Reading an antibody interface on a Streptomyces DUF7848 domain-containing protein

Target sequence: MIRHADWTVQPDHEPDAKPHTYAQECDLCGEGSTRSTDQEVGTLWILEHVRTNPSHHSYTQIVKRTFRTWMR

Starting antibody Fv: VH: QVQLVESGGGVVQPGRSLRLSCASSGFTDEFGAMHWVRQPPGKGLEWVAFIKLFDGKKYYSDSVKGRFTISRDNSKNTVYLQMNSLRAEDTALYYCARRVLDLPTRSIMEYWGQGTLVTVSS VL: EIVLTQSPSSLSASVQDRVTITCRASQVIKKELAWFQQKPGKAPKLLIYAADRLASGVPSRFRGSGSGTDFTLTISSLQPEDFATYYCQQLGRRLMTFGGGTKVDIK

The predicted pose of the binder on its target:
């Protein structure tokens, strides 16, 4: 009789998984890019934001990833 | 579509408190900043505070620091301004405002509410 | 803290006049300056950002210029809907300030 099972945790790459997404936030003012599966969206947003806000020199990328568990 | 609506203004005596609300709708971005800007009757604009919508970090003008608290309820898309120890010089129309960069057009969109009037008088 | 000094504080002008409003900053602020229009009983409306960039939907008769400490808003041909109060705004890292305003009245 099995009283517990071993589990694994890994990034969710199954066909029904939510995609990994990226966004950028300006650390100074809190404005940010739209969330996208394409990291270039955030990069282009930063370049345009800094052009109009040259004193806003610090940004944080915010990544959403999903994980899935499996019973061995 | 996009809308900001302030509420909670009124007439109060000096030393009392009020809480203002700024309800937002039609915004799809999880990032942004909400500002409070006030305008005393017949006078100019004065920035009050802002909050970063994602992490809740807060910044205040020196004129309100220690007396006012800005906060956010993410589940209601609402930003609050708790105003304590009110003084006559806090009498003003209080606006909330938000700026959004529209990346495809490379232009700034700025949204303001209609304002809510706070009157502090004996 | 950066202080913005607008001049004049008020002016009278006729339709089709060229109007010039100035905003002087107490410190160098490069191009982190905006201009707003406000009509009585209405919220402010953004006209110019980054000193010289026109906001969406704003008529091209509005022009911003300047850098450093001296900034100018120009209305090339004043229209009836342009009678309002105008504010400059400094946007810095986390601190923002407004100028005292310039009221543009009908002559």

The site includes a strand surface carrying A23, E25, I62 and K64, a loop from D27 to R35, a helix presenting L44, W45, E48, H49 and T52, and a loop from N53 to H57. The antibody's heavy chain (HC) meets the strands, first loop and helix, while its light chain (LC) lies mainly against the helix end and second loop.

Binder residues always carry HC or LC, and all others belong to the target. Numbering runs sequentially along each chain rather than following an antibody scheme. Each round is compared with the parent, the best design up to that point. All structures and outcomes here are computed predictions, untested by experiment.

Round 1 makes HC L103->I, and the prediction places it below the parent. The leucine, in CDR-H3, rests against L44, W45 and E48 on the helix, whereas isoleucine keeps only W45. The two are equally large, but isoleucine branches nearer the backbone, which probably stops it from covering the same patch.

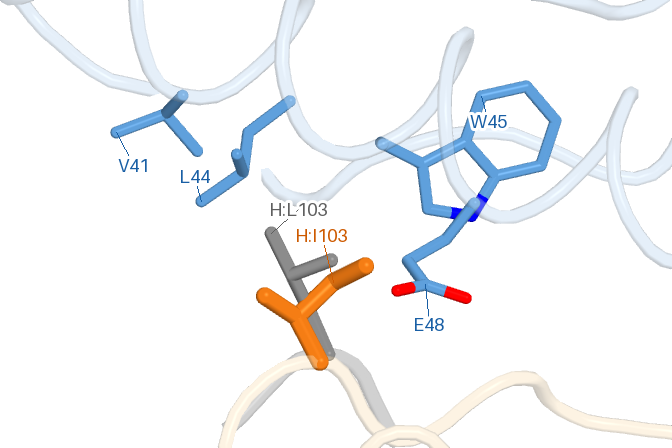
HC L103->I beside target L44, W45 and E48, with the old side chain gray, the new one orange and target residues blue. The close-ups each come from a single predicted structure, whose polar contacts are dashed; the text goes by what most predictions agree on, which may be fewer bonds.

With HC R99->E in round 2, the binder is predicted to bind far less readily. This CDR-H3 arginine lies against E31, and without it the model finds no reliable placement for the antibody. Putting a negative charge beside a target glutamate is a plausible cause, although the arginine forms no salt bridge there.

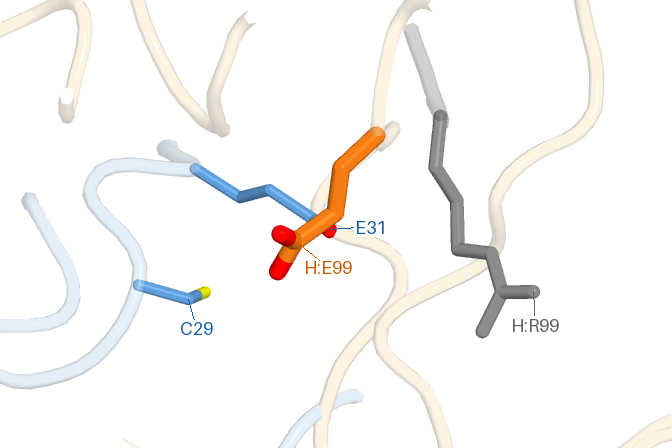
HC R99->E, overlaid on the parent's pose, near target C29 and E31.

Round 3 tries HC F31->K, and predicted affinity falls sharply. The CDR-H1 phenylalanine covers A23, E25, G32 and I62, while the lysine variant has no dependable pose. Despite the nearby glutamate, this partly nonpolar patch seems a poor place for a charged group that prefers water.

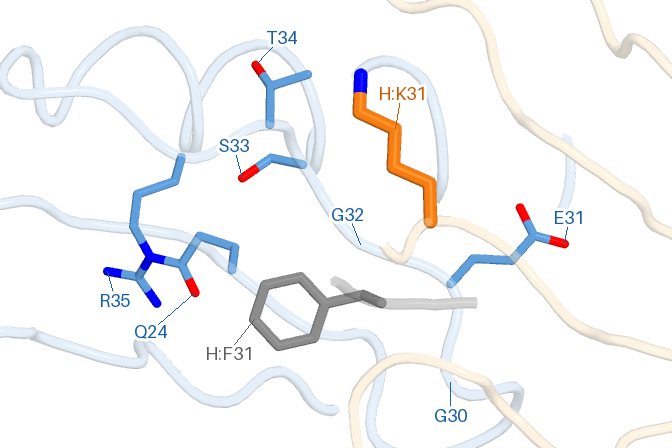
HC F31->K, overlaid on the parent's pose, near the target loop from G30 to R35.

Round 4 pairs HC G32->H + LC E32->N, which the model puts far below the parent. The glycine, in CDR-H1, makes a backbone-to-backbone hydrogen bond with G30. The glutamate, in CDR-L1, lies along N53, P54 and S55 and hydrogen bonds to S55, including its backbone. The variant's position is uncertain, and the loss cannot be divided between the two mutations.

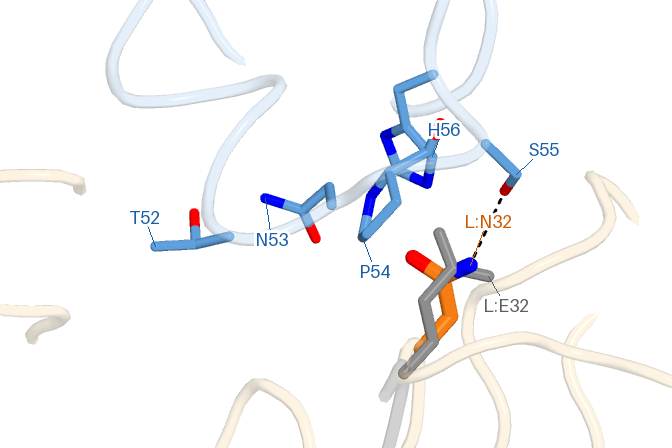
LC E32->N beside target N53, P54 and S55.

Given HC G32->S alone in round 5, the binder is expected to bind much less readily, again without a settled pose. Even a small side chain is costly where the parent's backbone meets that of G30. The close approach may leave no room, or may need a backbone conformation that suits only glycine. Either would also disfavor histidine.

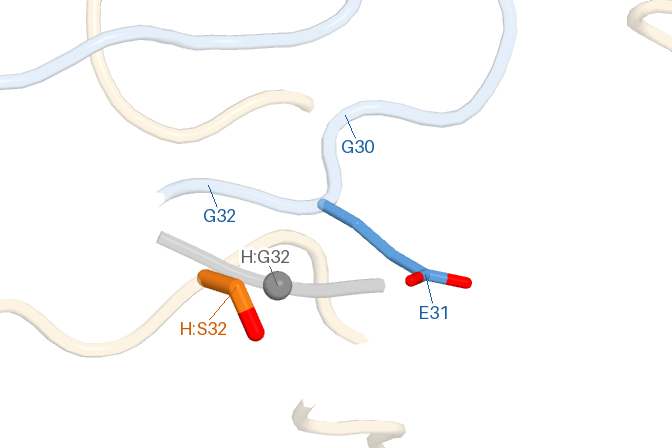
HC G32->S beside target G30, E31 and G32.

Round 6 introduces LC K30->L + LC R93->S, and predicted affinity roughly matches the parent's. In CDR-L1, the lysine has no consistent partner, while leucine reaches P54 and S55. In CDR-L3, the arginine only grazes L28 and S55, and serine loses that touch. The changes may offset each other or both matter little. Neither is kept.

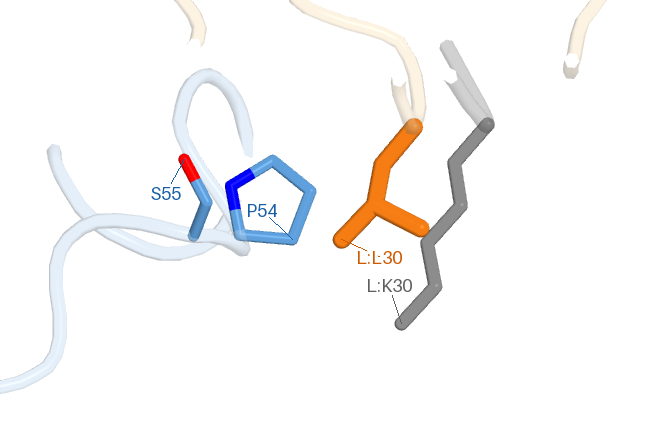
LC K30->L beside target P54 and S55.

For LC E32->M + LC Y49->T in round 7, the prediction lands far below the parent. Methionine cannot reproduce the glutamate's hydrogen bonding to S55, and threonine is much shorter than the framework tyrosine that leans on T52. The model cannot place this variant reliably, and either mutation could be responsible.

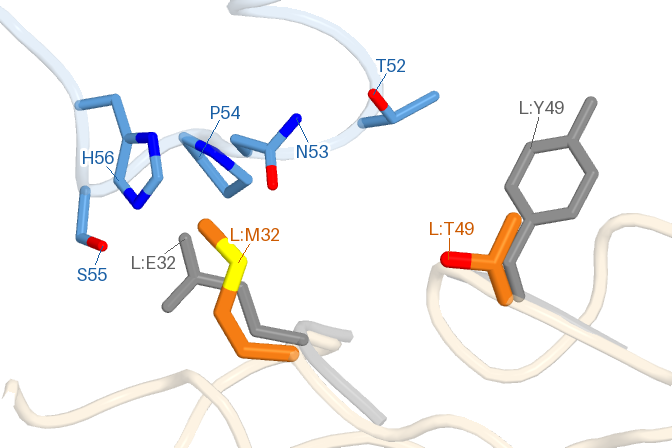
LC E32->M + LC Y49->T, overlaid on the parent's pose, near target T52 through H56.

With HC A33->L in round 8, the binder is predicted to bind far less readily. This CDR-H1 alanine just brushes C29 and G30, and the leucine variant yields no trustworthy complex. A light contact need not mean spare room: a larger side chain probably crowds the target loop or the antibody itself.

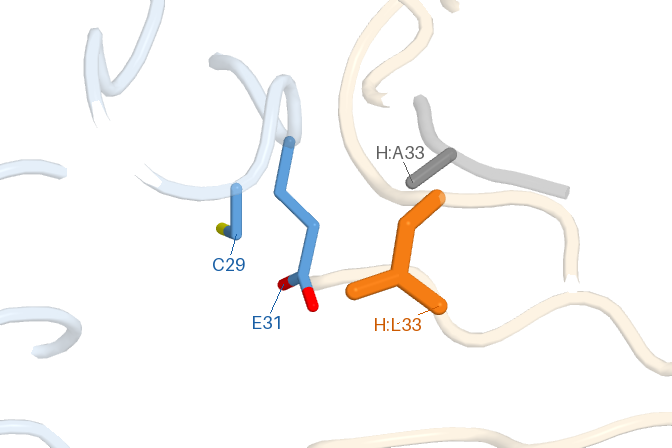
HC A33->L, overlaid on the parent's pose, near target C29 and E31.

Round 9 combines HC L103->V + LC R93->F, and predicted affinity drops steeply, with no clear pose. Valine is shorter than the leucine spanning L44, W45 and E48, and it branches early like the isoleucine of round 1. That suggests poorer coverage of the helix, but the rigid ring replacing the arginine near L28 and S55 may also contribute.

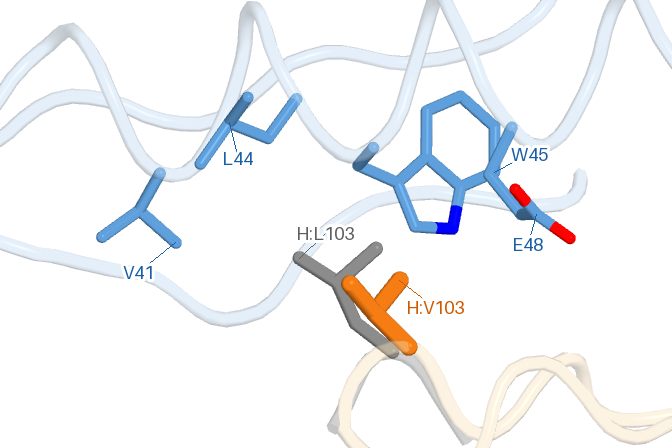
HC L103->V beside target L44, W45 and E48.

Round 10 tests HC F54->L, and the model places it below the parent. At this CDR-H2 position both side chains touch E25 and I62, so the contacts do not explain the loss. The flat ring may simply cover the strand surface better.

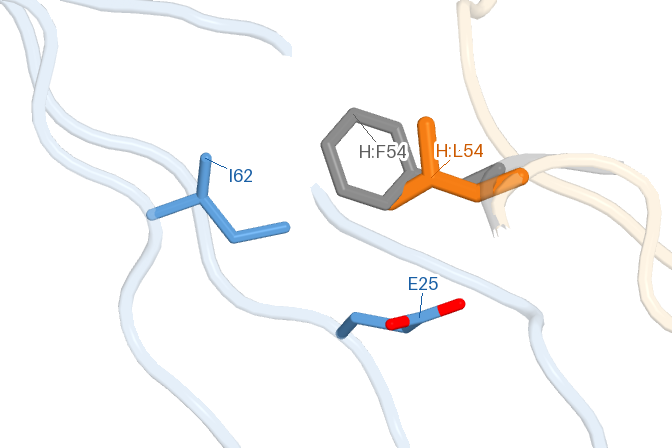
HC F54->L beside target E25 and I62.

Carrying HC A33->I in round 11, the binder is expected to bind much less readily, and its placement is unresolved. Two differently shaped hydrophobic residues have now fared alike in place of the alanine beside C29 and G30, which points to size as the problem.

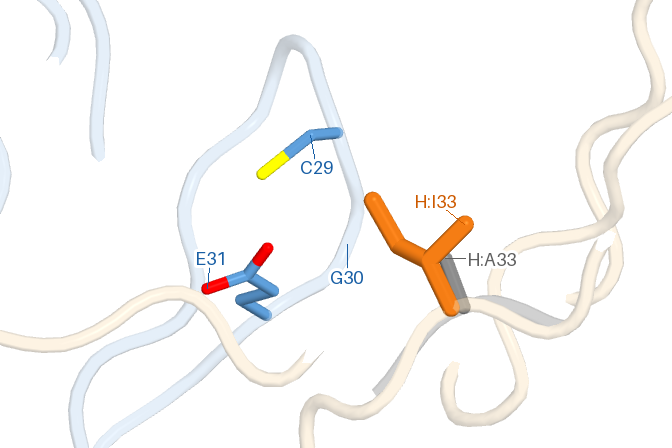
HC A33->I, overlaid on the parent's pose, near target C29, G30 and E31.

Round 12 makes HC D29->R, and predicted affinity rises. The CDR-H1 aspartate scarcely reaches T34, whereas the longer arginine lies against it. No salt bridge appears, so added reach is a likely explanation, though the reversed charge may also help near this acidic loop. This variant becomes the parent.

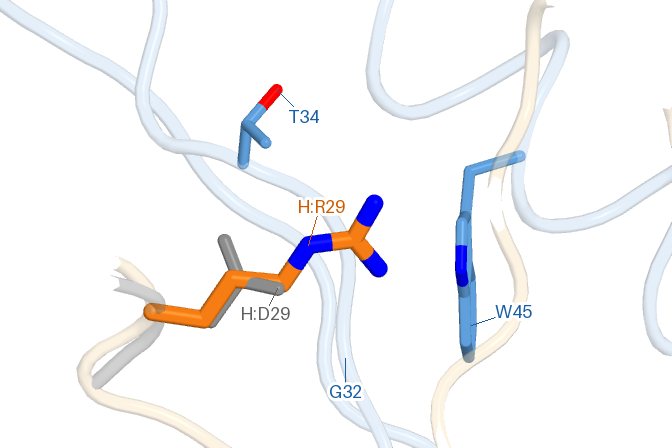
HC D29->R beside target G32, T34 and W45.

Round 13 tries HC K52->R, and the prediction puts it below the new parent. The CDR-H2 lysine hydrogen bonds to the backbone of D27 and rests on G30. Arginine keeps both interactions, presses closer to D27 and adds a salt bridge with E25, but HC R99 loses its contact with E31. The bulkier tip may shift the fit around the loop, costing more than the salt bridge earns.

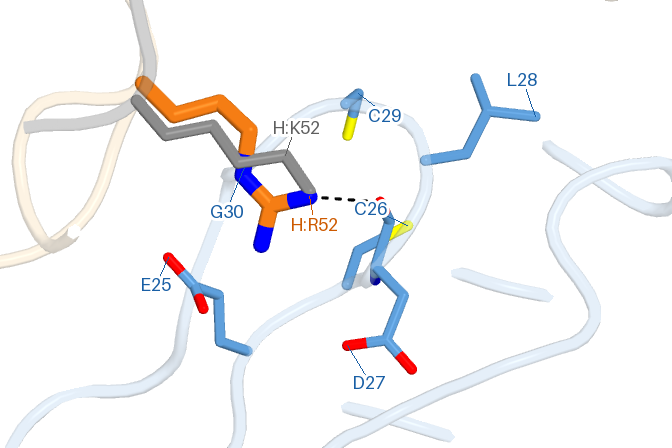
HC K52->R beside target E25, D27 and G30.

With LC K31->I + LC G92->A in round 14, the binder is predicted to bind more readily. In CDR-L1, the lysine touches P54, while isoleucine reaches both P54 and T52, whose ring and methyl group suit a nonpolar partner. In CDR-L3, alanine adds a faint touch on L28 to the glycine's faint contacts with S55 and H56. The gain comes even though LC R53 loses its salt bridge with E48. Neither mutation is tested alone, and both pass into the next parent.

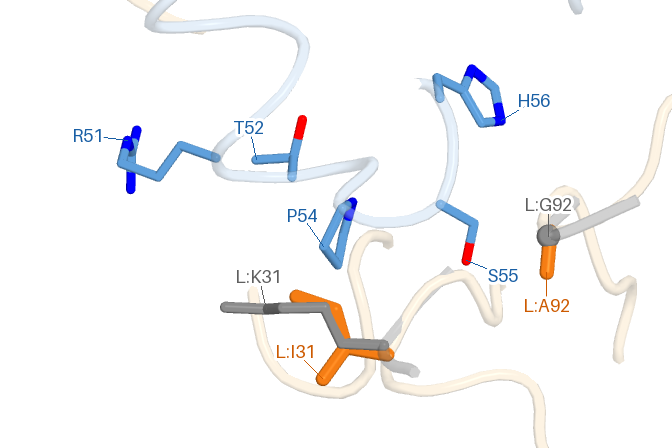
LC K31->I + LC G92->A near target T52, P54, S55 and H56.

Round 15 pairs HC K52->R + HC R106->Y, and predicted affinity decreases. The new arginine again bridges to E25 and now hydrogen bonds to the backbone of C26 as well as D27. In CDR-H3, tyrosine stays against E48 but cannot form the salt bridge it replaces. Elsewhere, HC L101 loses H49, while HC R29 regains a contact with T34 that has lapsed in the parent. Since HC K52->R is unfavorable alone in round 13, the tyrosine's share is unclear.

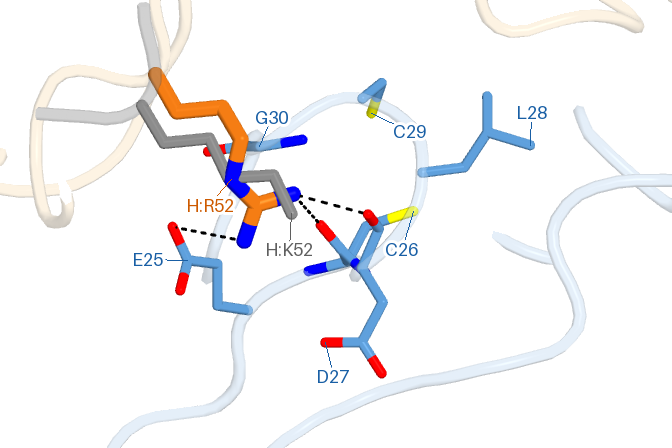
HC K52->R beside target E25, C26, D27 and G30.

Round 16 tests HC F31->V, and the model places it above the parent. In this parent the phenylalanine touches A23, R35 and I62. Valine instead sits against E25 and G32, and HC R29 gains a hydrogen bond to the G32 backbone along with contact on T34. The smaller side chain may let CDR-H1 settle closer to the target loop. Taken with the lysine of round 3, this suggests that nonpolar character matters more here than bulk. The mutation is carried forward.

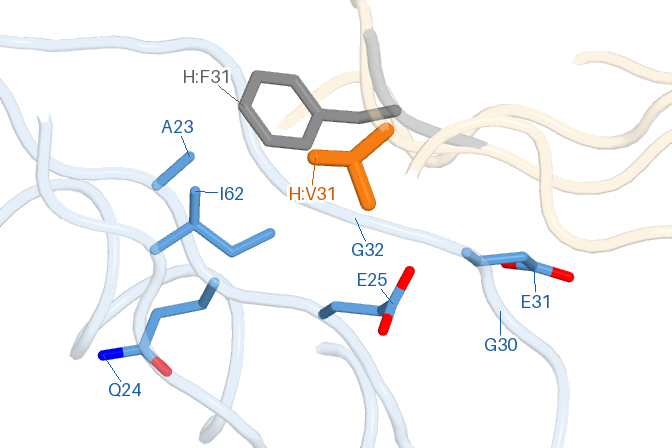
HC F31->V near target A23, E25, G32 and I62.

Given LC E32->S in round 17, the binder is expected to bind less readily. Serine only skims N53, P54 and S55 and loses the glutamate's hydrogen bonds. A new backbone hydrogen bond between LC A92 and S55 does not make up the difference. The position appears to need both length and a strong hydrogen bond acceptor, consistent with the paired mutations to asparagine and methionine.

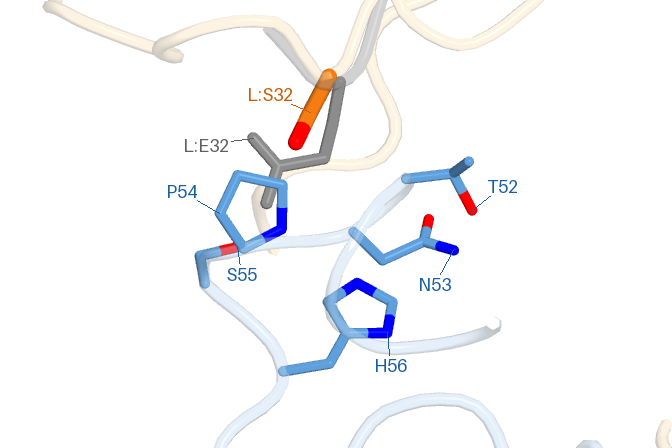
LC E32->S beside target N53, P54 and S55.

Round 18 combines HC E30->Y + HC R99->A, and predicted affinity falls far below the parent's, leaving no credible pose. Tyrosine removes the CDR-H1 glutamate's salt bridges with R35 and K64, while alanine removes the long side chain lying against E31. Both losses are plausible causes, and this round cannot separate them.

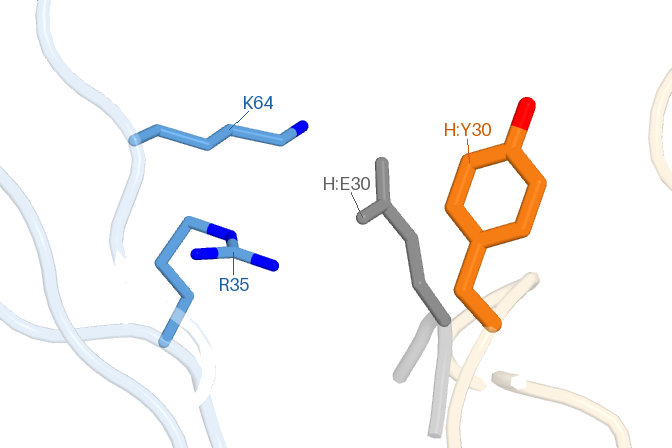
HC E30->Y, overlaid on the parent's pose, near target R35 and K64.

The best design is the round 16 variant, carrying HC D29->R + HC F31->V + LC K31->I + LC G92->A. It is predicted to bind far better than the start, and its interface is modelled with confidence.

Final antibody Fv: VH: QVQLVESGGGVVQPGRSLRLSCASSGFTREVGAMHWVRQPPGKGLEWVAFIKLFDGKKYYSDSVKGRFTISRDNSKNTVYLQMNSLRAEDTALYYCARRVLDLPTRSIMEYWGQGTLVTVSS VL: EIVLTQSPSSLSASVQDRVTITCRASQVIKIELAWFQQKPGKAPKLLIYAADRLASGVPSRFRGSGSGTDFTLTISSLQPEDFATYYCQQLARRLMTFGGGTKVDIK

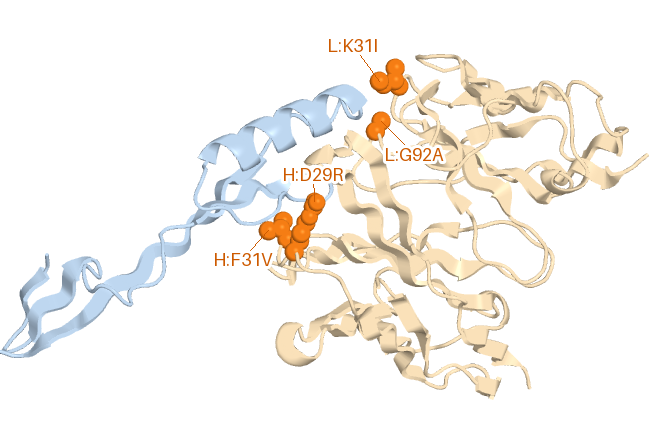
The final complex, with the target pale blue, the binder pale orange and side chains that differ from the start as orange spheres.

The predictions favor a close fit to the target's D27 to R35 loop. That means glycine at HC 32 for the backbone hydrogen bond with G30, a small alanine at HC 33, a compact nonpolar valine at HC 31, and a long arginine at HC 29 reaching G32 and T34. Lysine suits HC 52 by the D27 backbone, and arginine suits HC 99 by E31. On the strands, I62 is better served by phenylalanine than leucine at HC 54. HC E30 pairs with R35 and K64 in the best design, though its value is never isolated.

On the helix, the predictions favor leucine at HC 103 across L44, W45 and E48, with HC R106 retained opposite E48. The next loop prefers glutamate at LC 32 to hydrogen bond with S55, and isoleucine at LC 31 over T52 and P54 is favored together with alanine at LC 92. HC F50, HC L101 and LC R94 also make contacts but are never varied.

The changes predicted to weaken binding are added bulk at HC 32 or HC 33, lysine at HC 31, an acid at HC 99, early branching at HC 103 and a short side chain at LC 32. Arginine at HC 52 is also disfavored despite its extra salt bridge, so a new contact is best judged together with what happens to its neighbors.